Researcher: The target is pyruvate synthase from Candidatus Woesearchaeota archaeon, possibly just one domain of it.
Target sequence: MFKLIVKGLGGQGAKTAIEILAVAANYEDKYFLAYPEFGPERTGTPISAFFKMDDSLIRDRSPIKMADCILVLSERIERIDSELKKGGVLILNSKKKHEKYFSVDADKISLENGSNKNNMFMLGILINKTKILKKESLVKAIKEKTKPEFLNLNLKCFEAGYKYEESN
Starting binder, a 71-residue minibinder: HLLEELEILIEYLKKNGAKNPEEVYQEFLKLLSEAEDPEEWKKFNRIFQRVFFRIMREEDEEEEEEDEEDQ

Modelled complex:
Amino acid sequence: MFKLIVKGLGGQGAKTAIEILAVAANYEDKYFLAYPEFGPERTGTPISAFFKMDDSLIRDRSPIKMADCILVLSERIERIDSELKKGGVLILNSKKKHEKYFSVDADKISLENGSNKNNMFMLGILINKTKILKKESLVKAIKEKTKPEFLNLNLKCFEAGYKYEESN
Amino acid sequence: HLLEELEILIEYLKKNGAKNPEEVYQEFLKLLSEAEDPEEWKKFNRIFQRVFFRIMREEDEEEEEEDEEDQ
């Protein structure tokens, strides 16, 4: 089973990222559970979204306590690794290099591609690093779930994240 | 008969909106755990997830509009 938590501030599209993963998992005929953290969401407040995927039926309904991956859309979020399993991957939007985490200035790169949201870029990095789903399934999912006026932008940002190479 | 129960849950969600989204999701998980056939499990999950996320998106859009008005 693969367990993912997406952590972001309200309005950064953490729920959208999980929804796209769910659609992509369905295209690959995977078993998945996807749900947001429940409660009022306000712009600028920390929120989480949760994703489980497996090749067999998922009967575990418990909260994710040992995630394989945590995707963090904002460096303003504190205590970001409390649910990370030993040897798990944390992907962080940050200008600073971090010893324990895969960090990238996702805001800068997303803006260079024309977006003020980093969620599609960060999703691209996630898929390239984890290989949990095929790039083609993500492209199909983005096409299905993106409003027409944002489709080319979201695909461009996703591709940039998928192709992103950490030098050094 | 699981399909009938799923239809009732979906109708409840549409009628009440996402007033109790956690309760609705937990009831869905309960129904899903009763599916014995893998294809039935996937079908129910796909149908529910599409409706659930659509309704949750509509509520997010309303909240974002309210926050923008405060600015």

Modeller: Every structure and every outcome here is computed; a change in binding is something the models predict, not something anyone has measured.

Researcher: Good or bad for binding: K42L together with Q49Y?

Modeller: Neither good nor bad, by prediction, so the incumbent stays. Both residues are on the binder's helix 3. K42 lies against the target's D29 and Y31 and forms a salt bridge with D29; L42 keeps the contact but, having no charge, loses the salt bridge. Q49 touches the target's F32 and hydrogen-bonds to the backbone of A34. Y49 keeps both interactions and adds contact with L33 and A34. The larger aromatic surface may offset the lost charge pair, though the two swaps aren't separated.

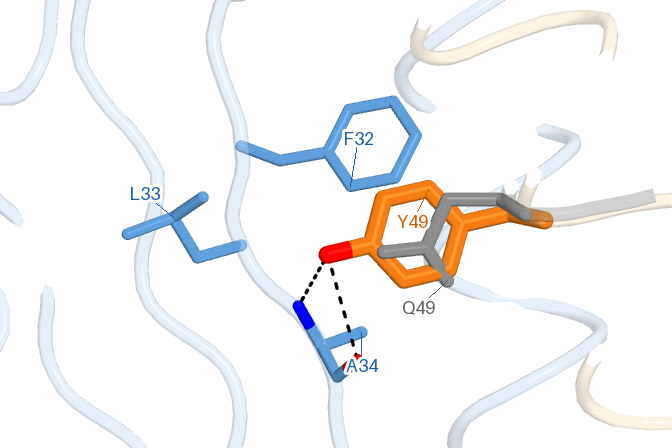
Close-up of Q49Y, with the old side chain in gray, the new one in orange and the target's F32, L33 and A34 in blue. Only one of the repeated predictions is pictured each time, with dashes for its possible hydrogen bonds; the description keeps to bonds found in a majority of the models.

Researcher: Is the binder a worse binder after L32I and R46N than the incumbent is?

Modeller: No, it is predicted to bind about the same, and the incumbent stays. L32, on helix 2, only grazes the target's L33, and I32 has no lasting contact. On helix 3, R46 lies against the target's N26; N46 still does, and adds a hydrogen bond to it. Asparagine is shorter but polar, so it can plausibly stand in for arginine beside another asparagine.

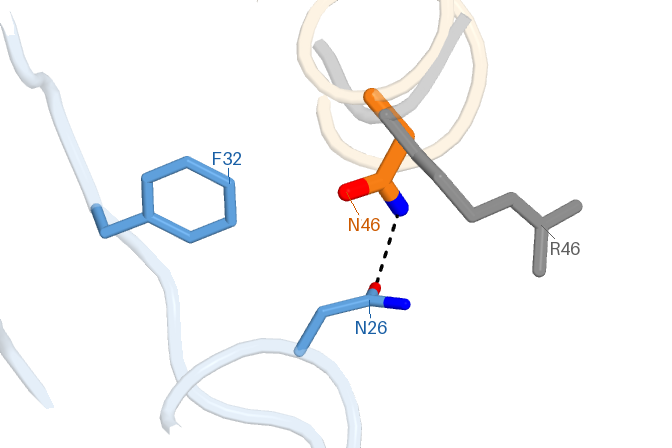
Close-up of R46N, with the target's N26 and F32.

Researcher: Does the Q49T, E68G variant still hold onto the target as well as before?

Modeller: Yes, and even better, according to the prediction; it becomes the incumbent. Q49 touches the target's F32 and hydrogen-bonds to the backbone of A34. T49 keeps the F32 contact and gives up that bond. Residue 68, in a loop near the binder's end, has no lasting contact before or after. The whole binder shifts on the target, and F53 gains contact with P36. A smaller side chain at 49 may allow a better fit, but the contacts alone don't explain the gain.

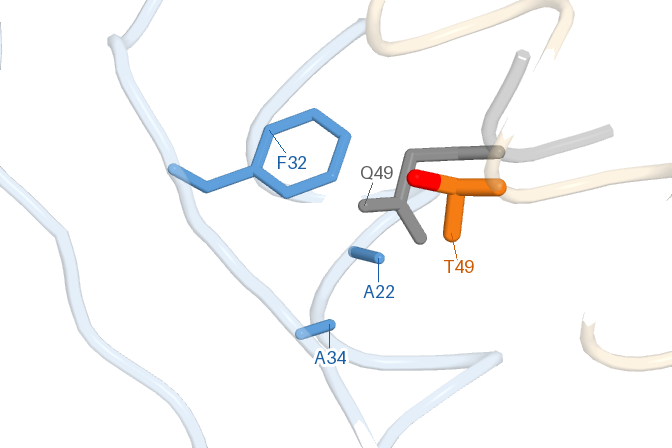
Close-up of Q49T, with the target's A22, F32 and A34.

Researcher: Rate P21L with R46Y as a modification to the binder's binding.

Modeller: Beneficial, most likely, and both swaps are carried forward. At the start of helix 2, P21 rests on the target's F38, and so does L21. On helix 3, R46 reaches only N26, whereas Y46 covers V23, N26 and F32. Elsewhere, E61 and E64 pick up salt bridges with the target's K147 and K117. The broad aromatic ring at 46 is a reasonable source of the predicted gain, but P21L came with it, so the credit stays shared.

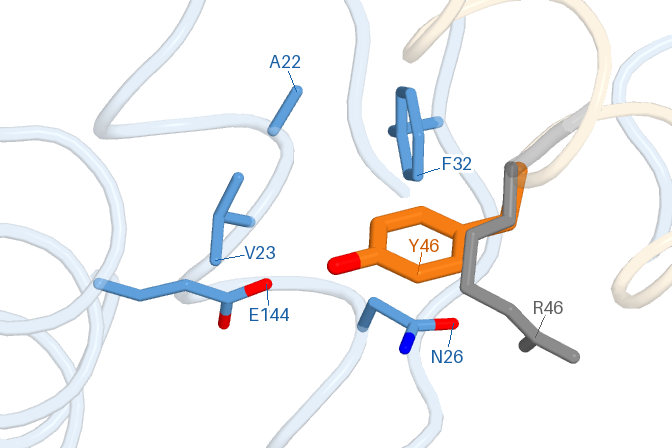
Close-up of R46Y, with the target's A22, V23, N26, F32 and E144.

Researcher: Good or bad for binding: L21E with A35L?

Modeller: Neither, by prediction; the incumbent stays. E21 still rests on the target's F38 and adds a hydrogen bond to the backbone of G39. Residue 35, in the loop between helices 2 and 3, has no lasting contact as alanine or as leucine. The salt bridges from E61 and E64 disappear. Since F38 stays covered, position 21 may tolerate either a greasy or a charged side chain.

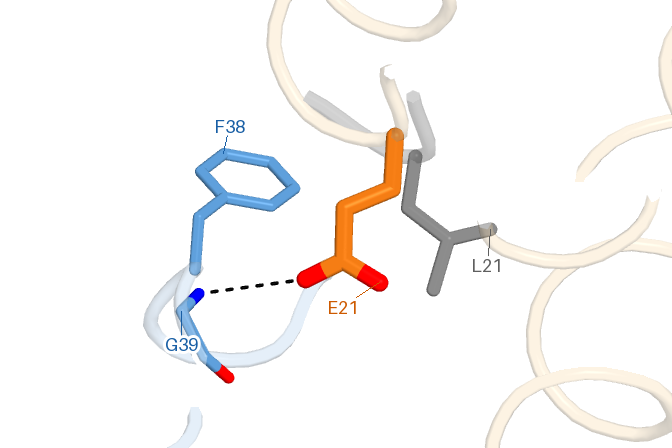
Close-up of L21E, with the target's F38 and G39.

Researcher: After E22K and L29M, is this a worse binder than the incumbent?

Modeller: No, it is expected to bind about the same, so nothing is carried forward. Both positions are on helix 2. E22 and K22 each rest on the target's F38, despite their opposite charges. L29 lies on the target's R61 and makes a backbone hydrogen bond to it; M29 keeps both and also touches L33. Methionine is another flexible, greasy side chain, which probably makes it an easy substitute here.

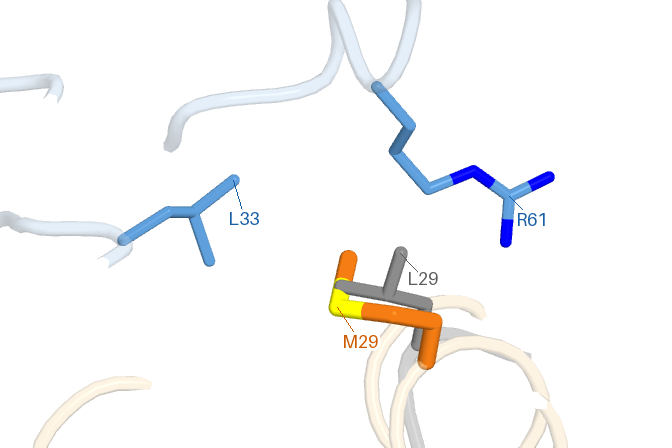
Close-up of L29M, with the target's L33 and R61.

Researcher: Does the Y46K, R50E variant still hold on as well as before?

Modeller: Yes, just as well, in the prediction, and the incumbent stays. On helix 3, Y46 covers the target's V23, N26 and F32, while K46 touches only N26. R50 forms a salt bridge with the target's E144 but sits near the like-charged K145. E50 gives up that salt bridge and has only a slight contact with K145. Losing both a favorable and an unfavorable charge contact at 50 may roughly cancel out; the reduced contact at 46 has no visible cost here.

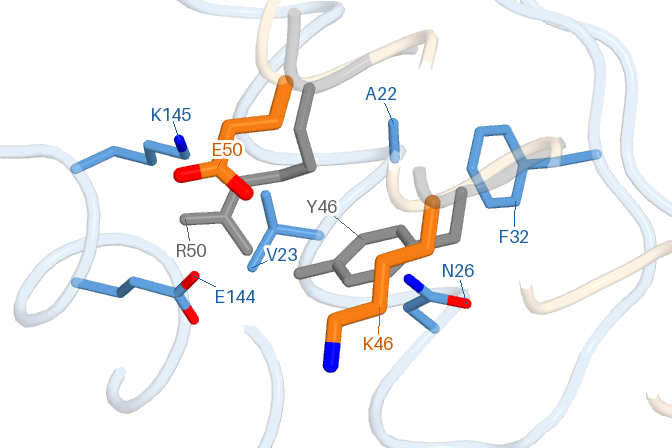
Close-up of Y46K and R50E, with the target's A22, V23, N26, F32, E144 and K145.

Researcher: Rate E22A with L29F.

Modeller: Harmful, most likely; the incumbent stays. A22 still touches the target's F38, with a much smaller side chain. F29 reaches L33 and Y35 as well as R61, but the backbone hydrogen bond to R61 is gone. L21 also loses its contact with F38. So F29 touches more of the target, yet the predicted binding is worse. A bulky ring at 29 may disturb the fit of helix 2, but E22A could equally be to blame.

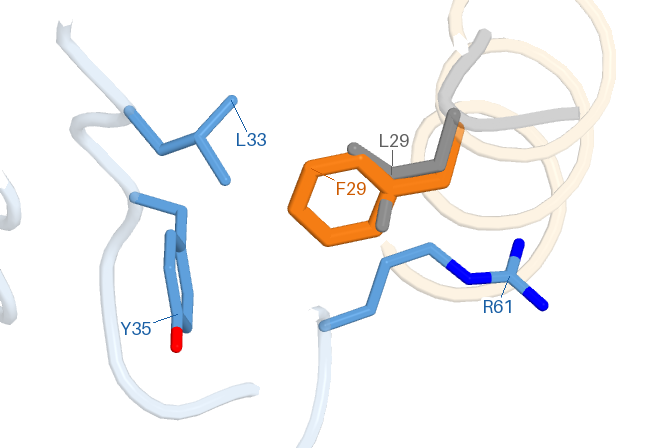
Close-up of L29F, with the target's L33, Y35 and R61.

Researcher: Good or bad for binding: A35I alone?

Modeller: Neither good nor bad, as predicted, and the incumbent keeps its alanine. A35 has no lasting contact from its loop, and I35 only brushes the target's L57. P38 loses its contact with Y31, and E64 its salt bridge with K117, while K42 gains a hydrogen bond to the backbone of D29. A greasier side chain that finds almost nothing to cover would be expected to change little.

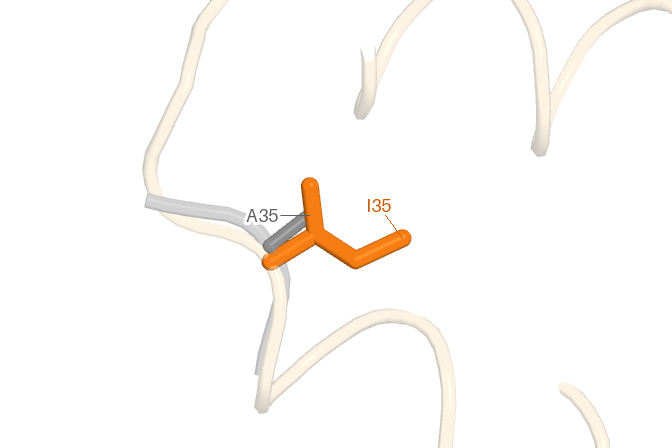
Close-up of A35I, where no target residue is close enough to be drawn.

Researcher: Is the binder worse after F52M than the incumbent is?

Modeller: No, it is predicted to bind better, and F52M, a single swap, joins the incumbent. On helix 3, F52 rests on the target's F38; M52 rests on Y35 and P36 instead. R50 gains a salt bridge with E19 and contact with V23, though L29's backbone hydrogen bond and the salt bridges from E61 and E64 are lost. Methionine's slimmer, flexible chain may suit this spot better than a rigid ring.

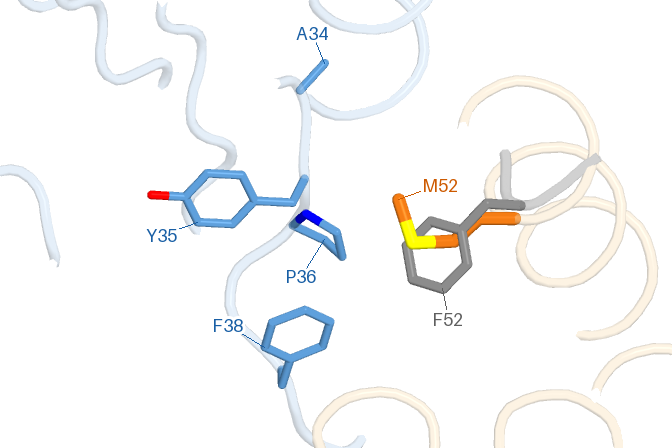
Close-up of F52M, with the target's A34, Y35, P36 and F38.

Researcher: Does the E22A, L32F variant hold onto the target as well as before?

Modeller: No, it is predicted to hold on less well, and the incumbent stays. A22 keeps contact with the target's F38. L32 only grazes L33, and F32 on the binder finds no lasting contact at all. M52 moves off P36 and onto F38. Alanine offers less surface to cover F38, which may matter, but the contacts don't settle which swap does the harm.

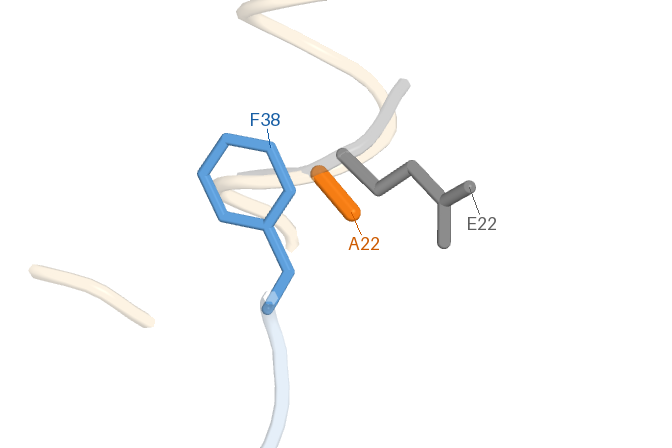
Close-up of E22A, with the target's F38.

Researcher: How would you rate L32I with F53I?

Modeller: Harmful, most likely, so neither is kept. On helix 3, F53 reaches the target's K15, I18, E19, A34 and Y35. I53 keeps the first three and loses A34 and Y35. I32 loses the slight touch on L33, and W41 lets go of I58. The likeliest reason is that isoleucine is too small to fill the space of phenylalanine's ring, though L32I came along with it.

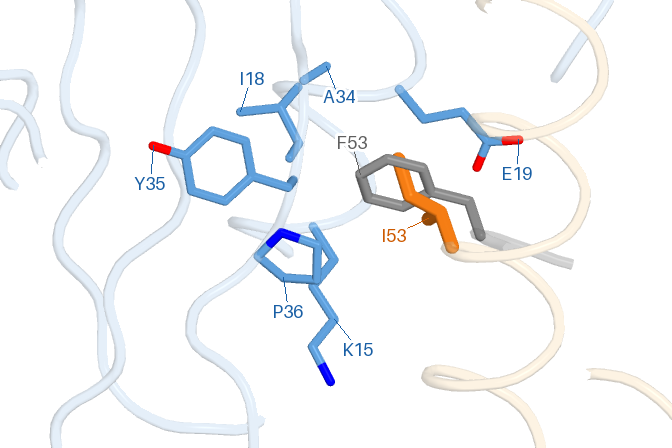
Close-up of F53I, with the target's K15, I18, E19, A34, Y35 and P36.

Researcher: Good or bad for binding: Y25I, K42N and F53V together?

Modeller: Bad, and by a large margin in the prediction; the incumbent stays. Before the swaps, Y25 on helix 2 covers the target's Y35 and F38, K42 pairs with D29 and touches Y31, and F53 fills its five-residue site. Afterwards the models can't place the binder dependably, so there are no new contacts to read. Two aromatic side chains are lost at once, which may leave too little to anchor it, but the three swaps can't be told apart.

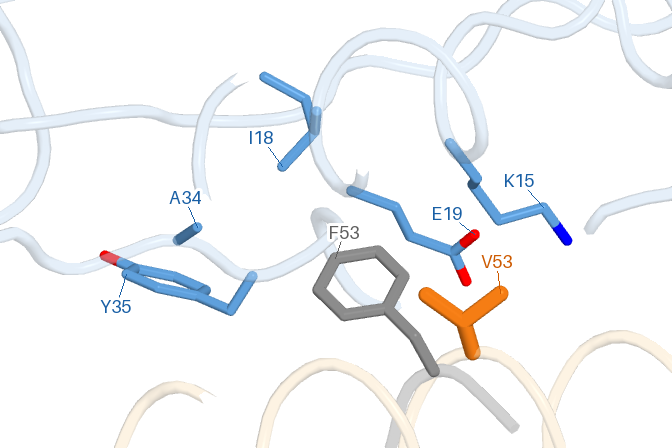
Close-up of F53V, with the target's K15, I18, E19, A34 and Y35.

Researcher: Is it a worse binder with K42M, R50K and E63Q than the incumbent is?

Modeller: No, about the same, by prediction, and the incumbent stays. M42 still touches the target's D29 and Y31 but loses K42's salt bridge and hydrogen bond to D29. R50 has salt bridges with E19 and E144 and touches V23; K50 has no lasting contact. E63, on helix 4, only grazes E41, and Q63 doesn't touch the target. Those charge pairs are probably worth little overall, perhaps because R50 also sits near K145 and the binder's E39 near D29.

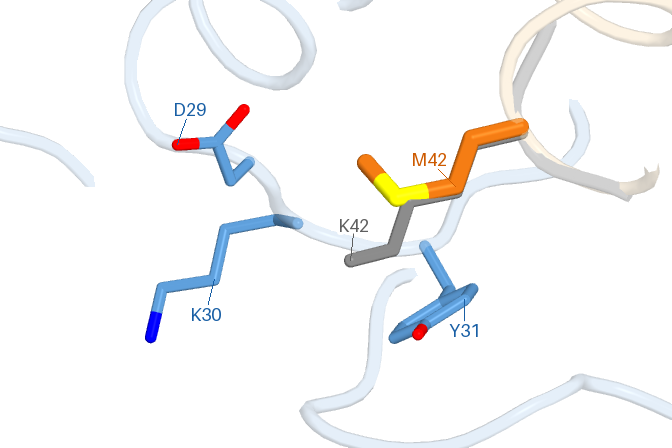
Close-up of K42M, with the target's D29, K30 and Y31.

Researcher: And does the E22K, R50Q, E63W variant still hold on as well?

Modeller: Yes, just as well, as modelled, though not better, so the incumbent stays. K22 rests on the target's F38 as E22 does. Q50 swaps the two salt bridges for a hydrogen bond to K145. W63 finds no lasting contact, for all its size. An uncharged, polar side chain at 50 avoids the repulsion from K145, which may make up for the lost pairs.

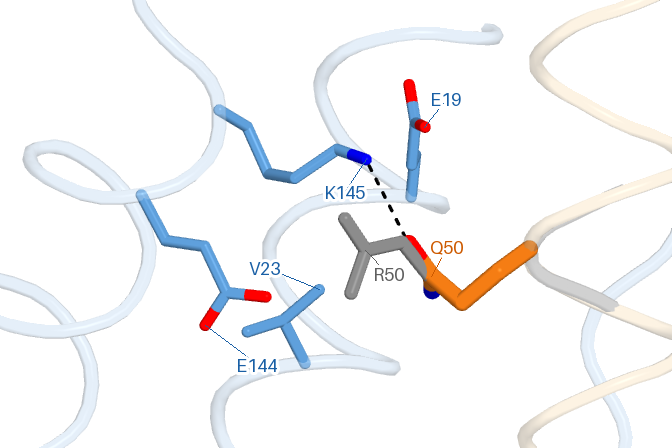
Close-up of R50Q, with the target's E19, V23, E144 and K145.

Researcher: Rate L21Y with F53Y.

Modeller: Harmful, most likely, and severely so; the incumbent stays. Y21 still rests on the target's F38. Y53 keeps K15, E19, A34 and Y35, gains P36 and loses I18, while M52 loses P36. That is a small change in contacts for such a large predicted loss, and they don't explain it. One possibility is that tyrosine's added polar hydroxyl is unwelcome where F53 sits, but L21Y isn't ruled out.

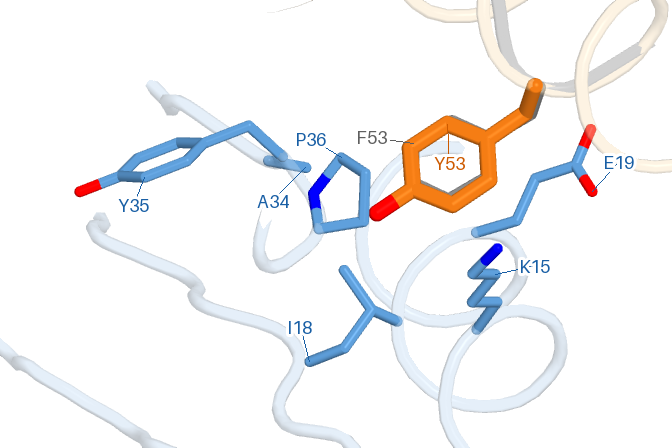
Close-up of F53Y, with the target's K15, I18, E19, A34, Y35 and P36.

Researcher: Good or bad for binding: E22M, Y25M and F53H?

Modeller: Bad, again by a large predicted margin, and the incumbent is unchanged. It has E22 on the target's F38, Y25 on Y35 and F38, and F53 in its five-residue site. With all three swapped, the models give no reliable placement, so the new contacts are unknown. Histidine is smaller and more polar than phenylalanine, and methionine lacks tyrosine's ring; either could hurt, and nothing here separates them.

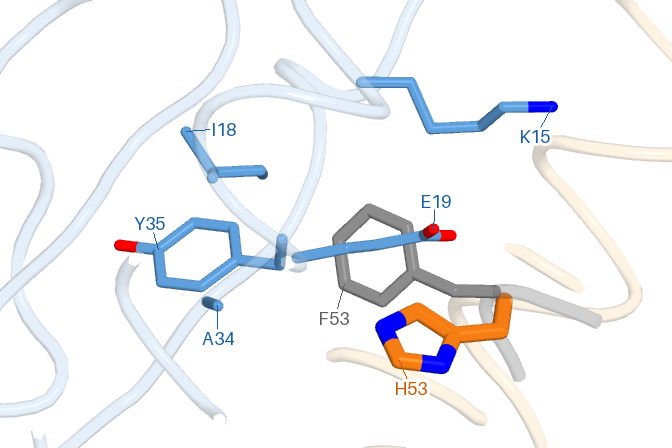
Close-up of F53H, with the target's K15, I18, E19, A34 and Y35.

Researcher: Is the binder worse after L32Q and M52W than the incumbent is?

Modeller: Yes, it is predicted to bind far worse, and the incumbent stays. Q32 grazes the target's L33 just as L32 does. W52 touches P36 and F38, where M52 touches Y35 and P36. R50 loses both its salt bridge with E19 and its contact with V23. Tryptophan is probably too bulky for position 52, though L32Q shares the variant.

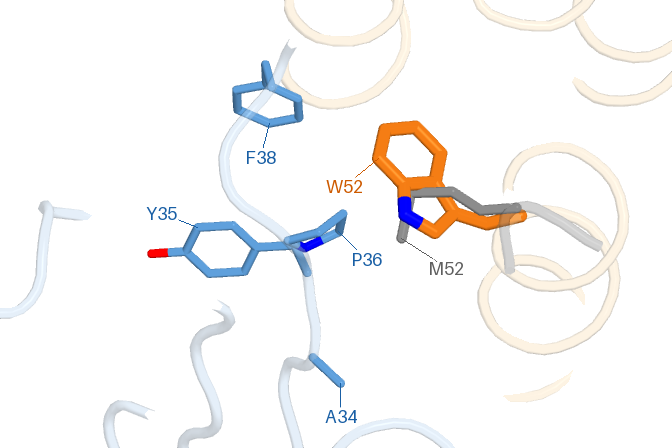
Close-up of M52W, with the target's A34, Y35, P36 and F38.

Researcher: Does the K30D, A35I, P38G variant hold onto the target as well as before?

Modeller: Yes, and even better, in the prediction; all three swaps are carried forward. On helix 2, K30 has no lasting contact, while D30 forms a salt bridge with the target's R61. I35 makes a backbone hydrogen bond to R59. At the start of helix 3, P38 rests on Y31; G38 only grazes Y31 and L57. Q26 and S33 also gain hydrogen bonds, to R61 and R59. Placing a negative charge beside R61 is a sensible reason for the gain, but the swaps aren't isolated.

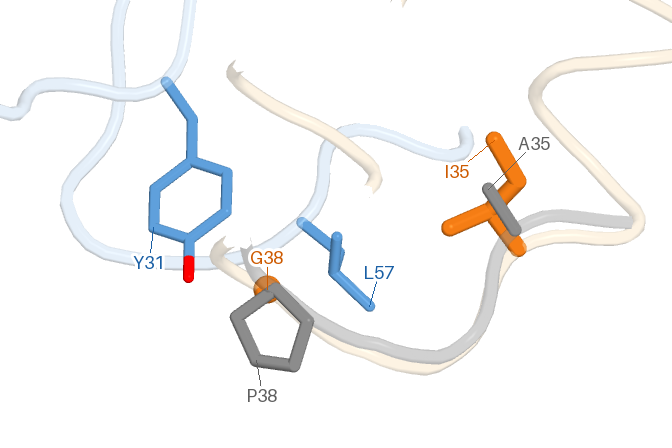
Close-up of P38G and A35I, with the target's Y31 and L57.

Researcher: Which design is the best overall, then?

Modeller: This last one, predicted to bind far better than the starting design.
Final binder sequence: HLLEELEILIEYLKKNGAKNLEEVYQEFLDLLSEIEDGEEWKKFNYIFTRVMFRIMREEDEEEEEEDGEDQ

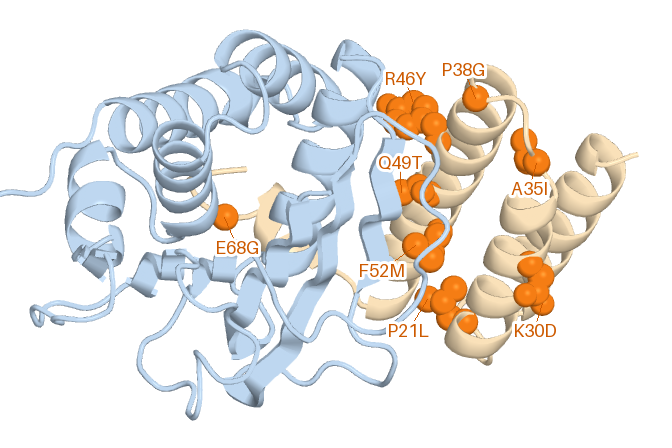
The whole final complex, with the target in pale blue, the binder in pale orange and the side chains that differ from the start as orange spheres.

Researcher: What does this target want from a binder?

Modeller: The predictions favor a greasy, partly aromatic face on helices 2 and 3, with charges placed around it. Position 53 looks the most demanding. Phenylalanine sits there against the target's K15, E19 and A34, and isoleucine, valine, tyrosine and histidine all appear in losing variants, always with other swaps. Y25, over Y35 and F38, also looks worth keeping, though both of its replacements came with changes at 53. At 52, methionine is favored over phenylalanine by a swap made alone, and tryptophan is best avoided.

Near F38, position 21 accepts leucine or glutamate. Position 22 accepts glutamate or lysine, while alanine there is suspect after two losing variants. Threonine at 49 and tyrosine at 46 arrived with gains, but lysine at 46 did no worse than tyrosine, so that ring may not be essential. W41, against Y31, L33, L57 and I58, and N45, bonded to the backbone of F32, stay untested.

As for charge, an acid at 30 facing R61 is favored, with the credit shared. R57 with E19 and D60 with K15 look complementary but are also untested. The salt bridges at 42 and 50 seem replaceable: leucine or methionine at 42, and glutamate, lysine or glutamine at 50, left predicted binding about level. So the advice is to protect the greasy core first, avoid bulk at 52, and not count on any one salt bridge or extra contact to improve binding.